The target is a DUF493 family protein from Victivallis.

Target sequence: MAKQIDPQKQELRFPVDWEFRVIVETAKAEAARPALAAVLEKYEQPPLLHNGLNSSSGRYQTFKAPATLISREMMEALAADLAAVEGVKFVL

Starting nanobody binder, numbered sequentially along the chain: QVQLQESGGGLVQAGGSLRLSCAASGRTDLIEAYGWYRQAPGKERELVATISNGGIIKYADSVRGRFTIARDNAKNTVYLQMNSLNPEDTAVYYCNAYWSDYRVDKAEDYWGQGTQVTVSS

Backbone model:
Amino acid sequence: MAKQIDPQKQELRFPVDWEFRVIVETAKAEAARPALAAVLEKYEQPPLLHNGLNSSSGRYQTFKAPATLISREMMEALAADLAAVEGVKFVL
Amino acid sequence: QVQLQESGGGLVQAGGSLRLSCAASGRTDLIEAYGWYRQAPGKERELVATISNGGIIKYADSVRGRFTIARDNAKNTVYLQMNSLNPEDTAVYYCNAYWSDYRVDKAEDYWGQGTQVTVSS
Repeated sequence: MAKQIDPQKQELRFPVDWEFRVIVETAKAEAARPALAAVLEKYEQPPLLHNGLNSSSGRYQTFKAPATLISREMMEALAADLAAVEGVKFVL
Repeated sequence: QVQLQESGGGLVQAGGSLRLSCAASGRTDLIEAYGWYRQAPGKERELVATISNGGIIKYADSVRGRFTIARDNAKNTVYLQMNSLNPEDTAVYYCNAYWSDYRVDKAEDYWGQGTQVTVSS
């Protein structure tokens, strides 16, 4: 698959401080927060999430998940595990 | 601000393949992710696959290994390659785009009108 255009990810040099934006269904956000924190803890990152931009319709809520990424493999694995949490629509 | 147009649906025999396309127009520079969703008669709309600008992909369990999502940034188009189709894949398939402008704290999702996929046994 061709790499997507994301200037912040295309030219990363590791290690790097990164902030994932995790877009979650509002109805599932309360349960998703601790599950997302557990994913961060699995990768030895602070299990701290910050609120971000919500959709204008109110259907989605954003969590910001900072992480220090030591490799592209770690970035992709952590992103995939965040995306697998119930209620997550996108990881950006 | 964004318009999405699906194409590529149709009638196919079980075991066959189809490729859906979704062309985006308008303010496509602020699209951060695309998704494919489907809705069968009498069922809720369900996620099939998503792809972010950073290349993060998610598949529904029911389609993993059979469907592939991909995007062509030069054409502002996202694709869904559907292989090994079975009758349970029959649905209207919708393209979705997640759009955001953090400078003005706005986020929106846009939907296409859908394309019918019918898989006969």

All structures and outcomes described here are computed predictions, not experimental measurements.

## Mutant 1: N96D

Under N96D, the predicted affinity of the binder moves upward. N96, in CDR3, only grazes target F90, whereas D96 forms a salt bridge with target K89. The pose also shifts: binder T50 and K58 gain hydrogen bonds to the target backbone at K89 and V85, respectively, binder D109 exchanges its hydrogen bond to target Y60 for one to S57, and binder A107 stops packing against target S55. Pairing the lysine with a carboxylate plausibly drives the gain, although the rearrangement may contribute. N96D enters the parent sequence, the best design so far, from which the next mutant is made.

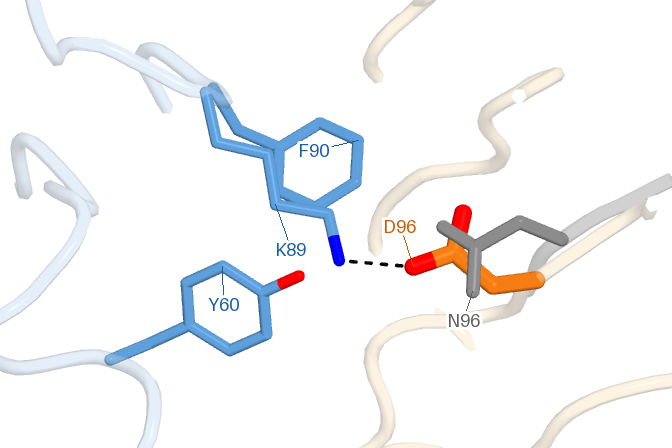
N96D, with the old side chain in gray, the new one in orange, and target Y60, K89 and F90 in blue. Throughout, dashed lines are the polar contacts of just the one model drawn; the description keeps to bonds found in a majority of the models.

## Mutant 2: V104I

For V104I, the predicted outcome is essentially no change in affinity. Neither valine nor isoleucine at this CDR3 position keeps a steady contact with the target, so the added carbon presumably has nothing to rest against. The parent sequence retains V104.

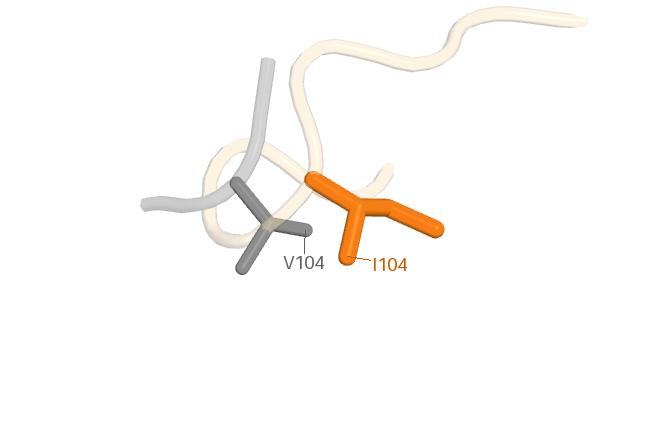
V104I, with no target residue near enough to be drawn.

## Mutant 3: Y34H

When Y34H is modeled, the complex with the target is largely unaffected. This CDR1 residue lies at the margin of target F90, and the smaller histidine ring makes as little contact there as the tyrosine does. The replacement is not carried forward.

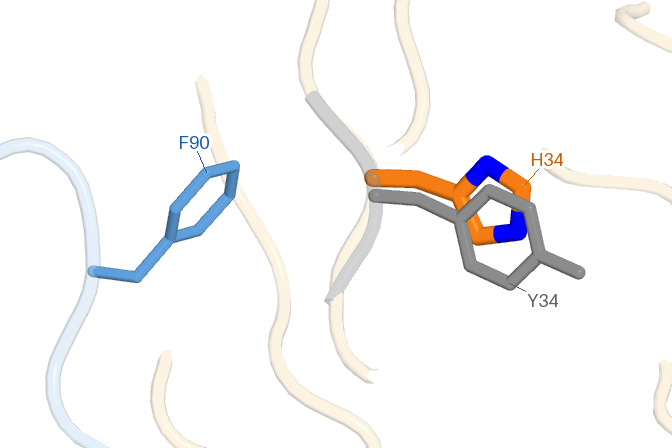
Y34H beside target F90.

## Mutant 4: S52M

In silico, S52M should lower affinity for the target. S52, in CDR2, forms a hydrogen bond to the backbone of V91 in a target strand. With methionine, the binder cannot be placed reliably, so the new contacts are unknown. A likely reading is that the longer side chain does not fit so close to the strand. S52 is retained.

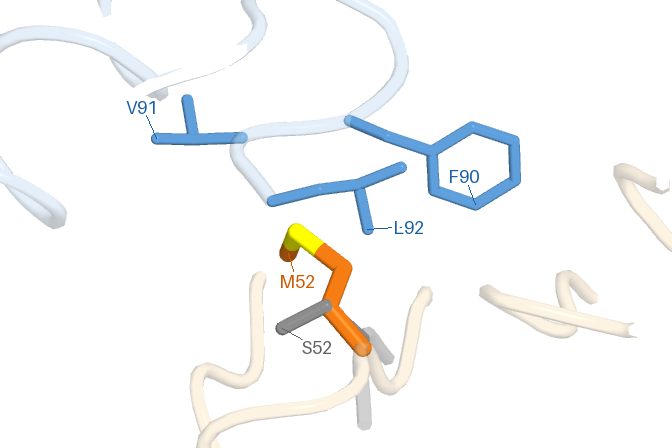
S52M with target F90, V91 and L92.

## Mutant 5: S100I

Under S100I, predicted affinity rises sharply. In CDR3, S100 makes marginal contact with target R21, while I100 lightly brushes target L53 and L92. Elsewhere, binder Y98 gains packing against target S55 and Y60, and binder Y102 gains a hydrogen bond to target R21. The salt bridge from binder E32 to that arginine is lost, as is the packing of binder Y37 and T50 against target K89 and F90, respectively.

Isoleucine is a chemically suitable neighbor for leucines, but its own contacts seem too slight to explain so large a gain. It may instead act by settling the surrounding loop. S100I joins N96D in the parent sequence.

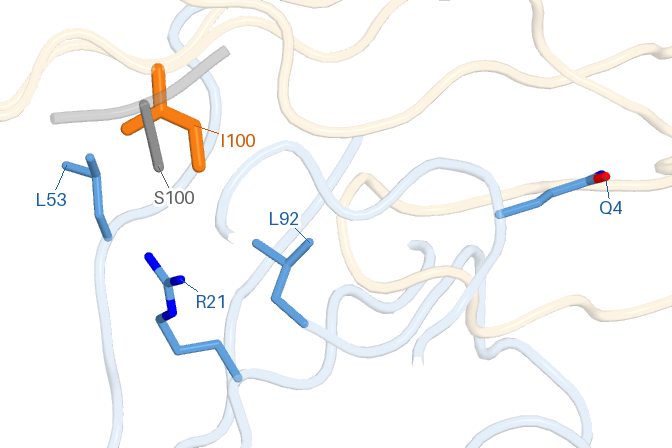
S100I with target Q4, R21, L53 and L92.

## Mutant 6: Y98Q

The predicted outcome of Y98Q is a large loss of affinity. Y98, in CDR3, lies against target I23, S55, Y60, K89 and F90, spanning strand and loop residues, and the mutant yields no dependable binding pose. Glutamine keeps a polar tip but lacks the broad, rigid ring that probably allows tyrosine to cover this surface. The parent sequence keeps Y98.

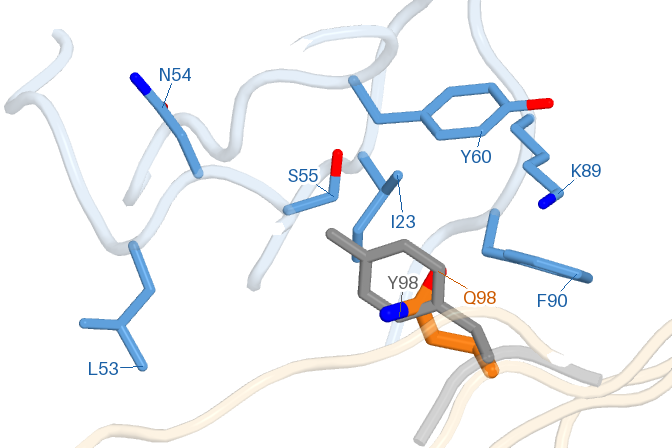
Y98Q among target I23, L53, N54, S55, Y60, K89 and F90.

## Mutant 7: I56G

When I56G is modeled, the complex is strongly destabilized. I56, in CDR2, rests against A79 in a target helix and V91 in a target strand. With glycine, the placement of the binder becomes uncertain. Removing the side chain presumably uncovers this hydrophobic patch and may also loosen CDR2. I56 stays.

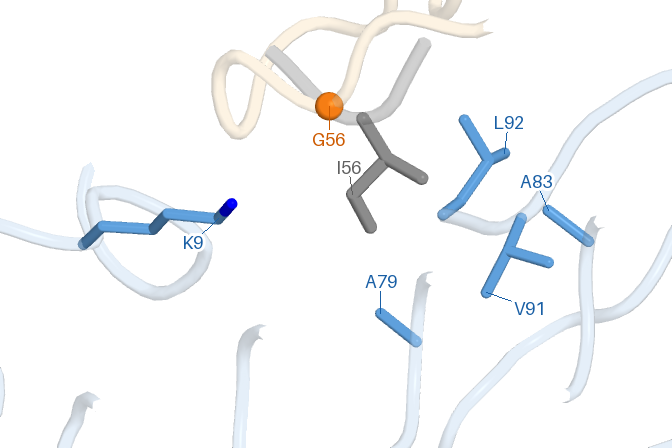
I56G with target K9, A79, A83, V91 and L92.

## Mutant 8: E32K

In silico, E32K should not appreciably alter affinity. Glutamate and lysine at this CDR1 position both pack against target L92, probably through their aliphatic stems, although the mutant loses the hydrogen bond between binder Y102 and target R21. The charge reversal may be tolerated because E32 has no salt bridge to R21 in the current parent sequence. The replacement is not adopted.

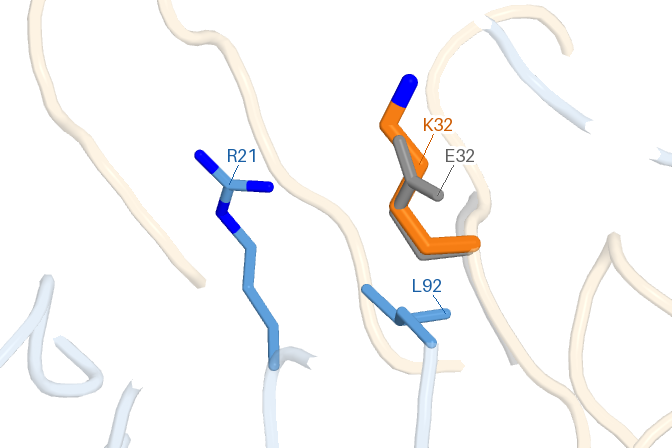
E32K with target R21 and L92.

## Mutant 9: Y98R

Under Y98R, the computed affinity falls steeply. The tyrosine contacts target I23, S55, Y60, K89 and F90, whereas the arginine mutant has no well-defined pose. A flexible, charged side chain is probably a poor substitute for the ring on this largely nonpolar surface, and it could also be repelled by target K89. The parent sequence is unchanged.

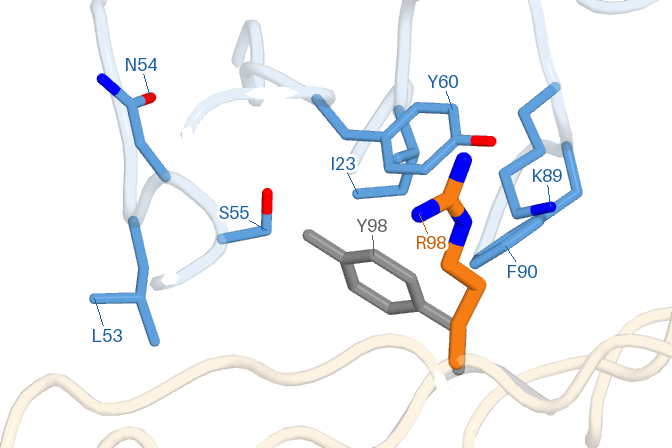
Y98R, laid onto the pose of the parent sequence, with target I23, L53, N54, S55, Y60, K89 and F90.

## Mutant 10: T50I

For T50I, the prediction is a large loss of affinity. T50, in CDR2, both packs against target K89 and hydrogen bonds to its backbone. Isoleucine preserves the branched shape but is bulkier and has no hydroxyl. No reliable complex emerges, so the inference is that the site needs a compact, polar partner for the target backbone. T50 is kept.

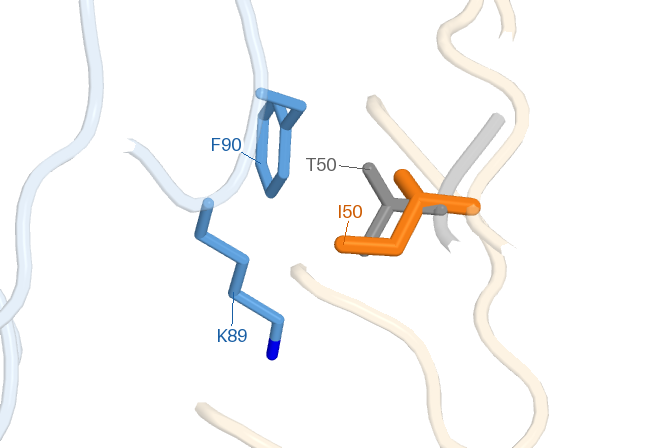
T50I with target K89 and F90.

## Mutant 11: Y98F

Modeling Y98F gives a strongly destabilized complex. F98 still meets target I23, Y60 and F90, but lacks the tyrosine's contacts with S55 and K89. Binder T50 transfers its packing from target K89 to F90, binder Y37 comes to lie against K89, and binder D109 loses its hydrogen bond to target S57.

Since only the hydroxyl is removed, the ring alone appears insufficient. The polar tip may extend the side chain toward target S55 and K89 and keep neighboring contacts aligned. Y98 remains in the parent sequence.

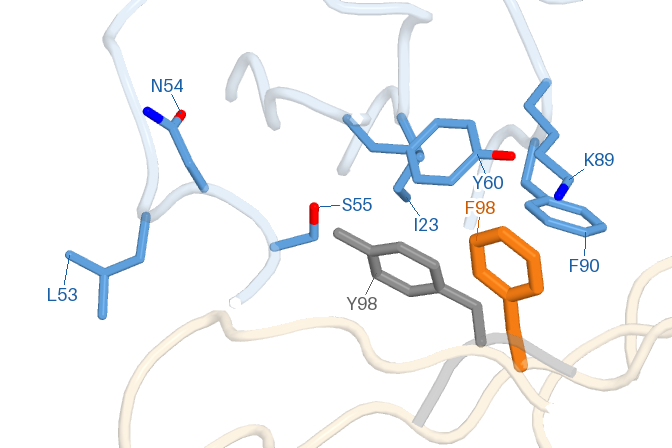
Y98F among target I23, L53, N54, S55, Y60, K89 and F90.

## Mutant 12: S52W

In silico, S52W should greatly lower affinity. The serine sits close enough to hydrogen bond to the backbone of target V91, and with tryptophan the binder finds no convincing pose. As with methionine, crowding is the likely cause, and the greater penalty is consistent with the bulk of the indole ring. The replacement is discarded.

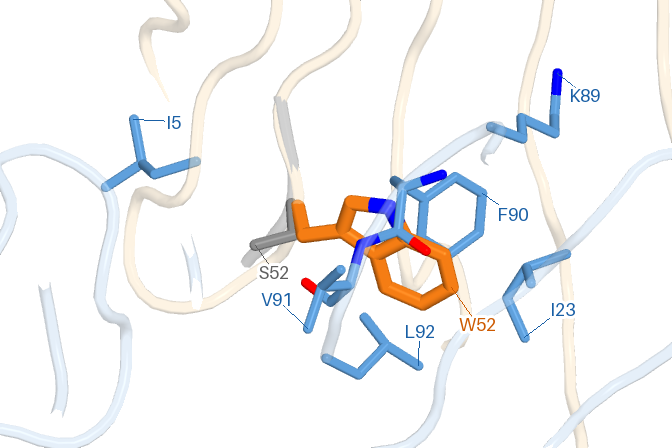
S52W, laid onto the pose of the parent sequence, with target I5, I23, K89, F90, V91 and L92.

## Mutant 13: A33G

Under A33G, predicted affinity moves upward. A33, in CDR1, packs against target F90, which G33 only skims. Binder T50 regains its packing against F90 and binder E32 recovers its salt bridge with target R21, while binder S52 loses its hydrogen bond to the backbone of target V91. Removing the methyl group may let the binder settle differently around the phenylalanine, giving up a local contact for a better fit overall. A33G joins N96D and S100I in the parent sequence.

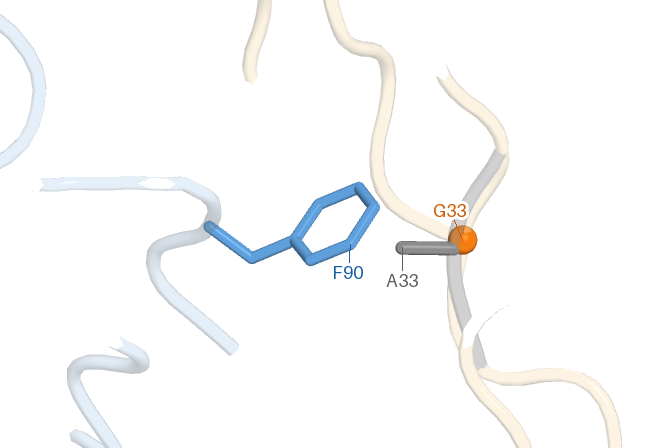
A33G beside target F90.

## Mutant 14: D105G

The expected outcome of D105G is little or no change in affinity. D105, in CDR3, has only a glancing contact with target L53, and the same holds for glycine. The carboxylate therefore seems to contribute little to the interface. The parent sequence retains D105.

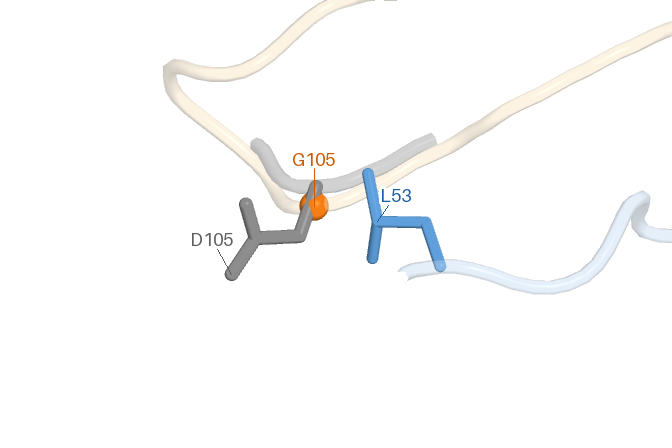
D105G beside target L53.

## Mutant 15: I51V

When I51V is modeled, the stability of the complex is about the same. Both side chains at this CDR2 position make minimal contact with target F90, so shortening the residue by one carbon apparently removes nothing the interface depends on. I51 is kept.

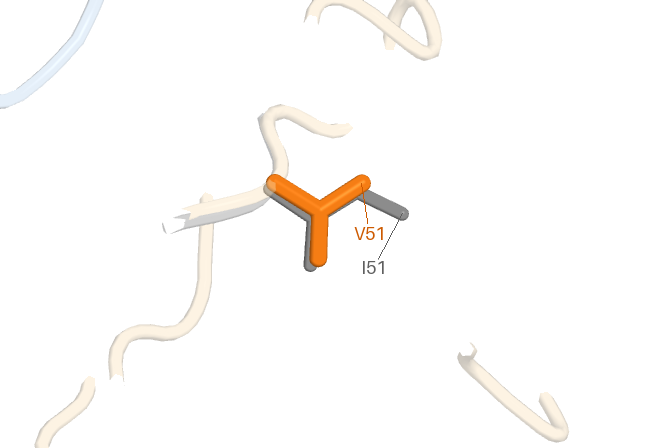
I51V, with no target residue close enough to be drawn.

## Mutant 16: Y102E

In silico, Y102E should leave affinity about where it is. In CDR3, the hydrogen bond from Y102 to target R21 becomes a salt bridge from E102, and binder W111 gains packing against target Y60. The contacts do not explain why this brings no benefit, although binder E32 already pairs with R21 and a second carboxylate may add little. The replacement is not carried forward.

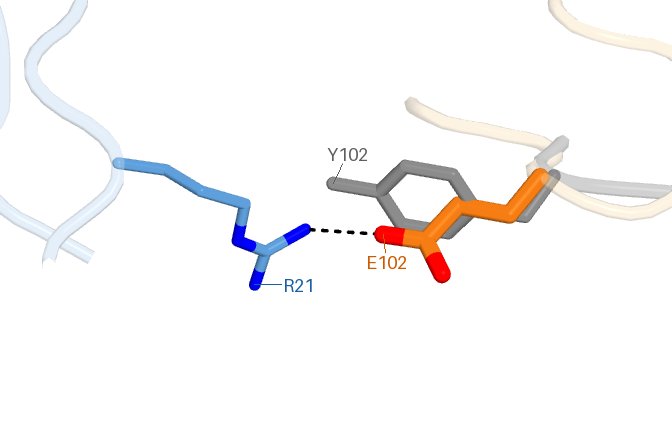
Y102E beside target R21.

## Mutant 17: S52D

Under S52D, predicted affinity drops sharply. In the current parent sequence, S52 only brushes target F90, V91 and L92, whereas D52 packs against F90. Binder Y37 trades its hydrogen bond to target K89 for one to Y60, and packs against K89 instead. Binder E32 loses its salt bridge with target R21, binder I56 no longer rests against target A79, and binder R45 approaches the like-charged target R59.

The serine's hydrogen bond is already absent, so its loss cannot be the cause. More plausibly, this confined site accepts a carboxylate no better than a bulky group, and the disturbance spreads across the interface. S52 is retained.

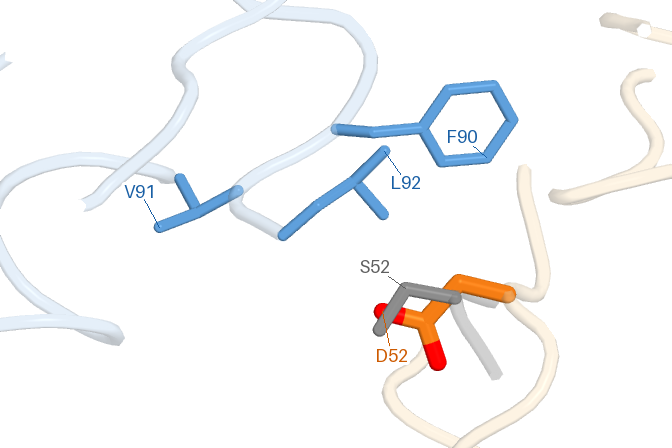
S52D with target F90, V91 and L92.

## Mutant 18: T50F

For T50F, the predicted outcome is a large loss of affinity. T50 now lies against target K89 and F90 and hydrogen bonds to the K89 backbone, while the mutant cannot be positioned with confidence. Phenylalanine, like isoleucine, adds bulk and removes the hydroxyl. Either change could be responsible, and these mutants do not separate them. T50 stays.

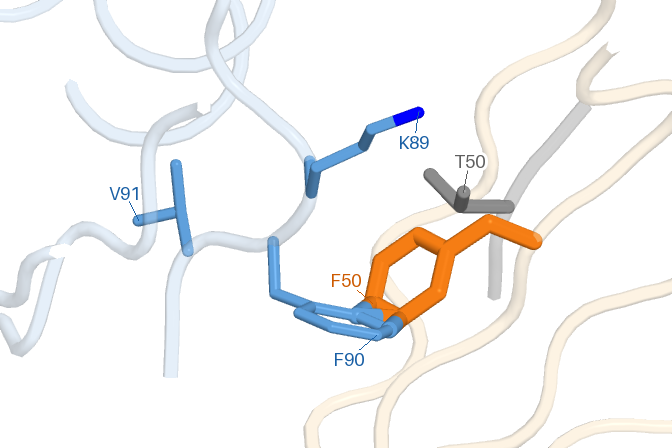
T50F with target K89, F90 and V91.

## The final design and what the target favors

The best design carries A33G, N96D and S100I. It is predicted to bind far better than the starting nanobody, and its interface is modeled with confidence.

Final sequence: QVQLQESGGGLVQAGGSLRLSCAASGRTDLIEGYGWYRQAPGKERELVATISNGGIIKYADSVRGRFTIARDNAKNTVYLQMNSLNPEDTAVYYCDAYWIDYRVDKAEDYWGQGTQVTVSS

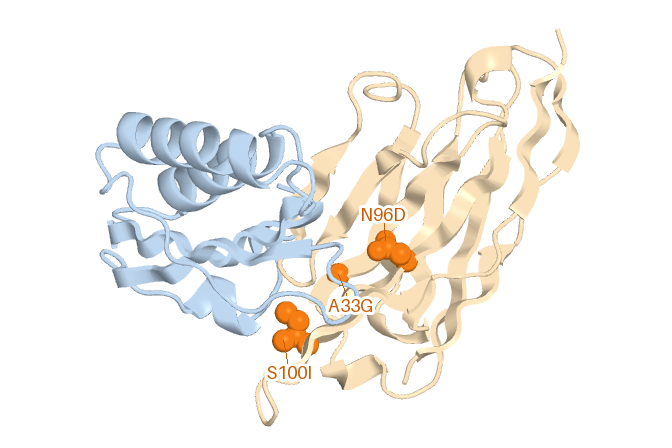
The whole final complex, with the target in pale blue, the binder in pale orange, and the side chains that differ from the start as orange spheres.

The predictions favor a binder that fits closely around the target strand from K89 to L92. In CDR3, they favor aspartate at 96 to pair with target K89, and tyrosine at 98, where both ring and hydroxyl appear necessary. Isoleucine is strongly preferred to serine at 100, and glycine is preferred to alanine at 33 in CDR1, perhaps because both improve the seating of their neighbors. In CDR2, the preference is for a compact, hydroxyl-bearing threonine at 50, a small, neutral serine at 52, and a hydrophobic side chain at 56 to cover target A79 and V91.

Polar contacts surround this core in the final model, although no replacement tests those that follow. Binder Y37 hydrogen bonds to target K89, binder K58 to the target backbone at A83, V85 and V88, and binder A107 and E108 to target S56, while binder D109 engages target S57 and R59.

The predictions disfavor bulk or negative charge at binder position 52, larger hydrophobic residues at 50, removal of the side chain at 56, and even a conservative replacement at 98. They are largely indifferent to the replacements tried at 32, 34, 51, 102, 104 and 105, including one that adds a salt bridge to target R21.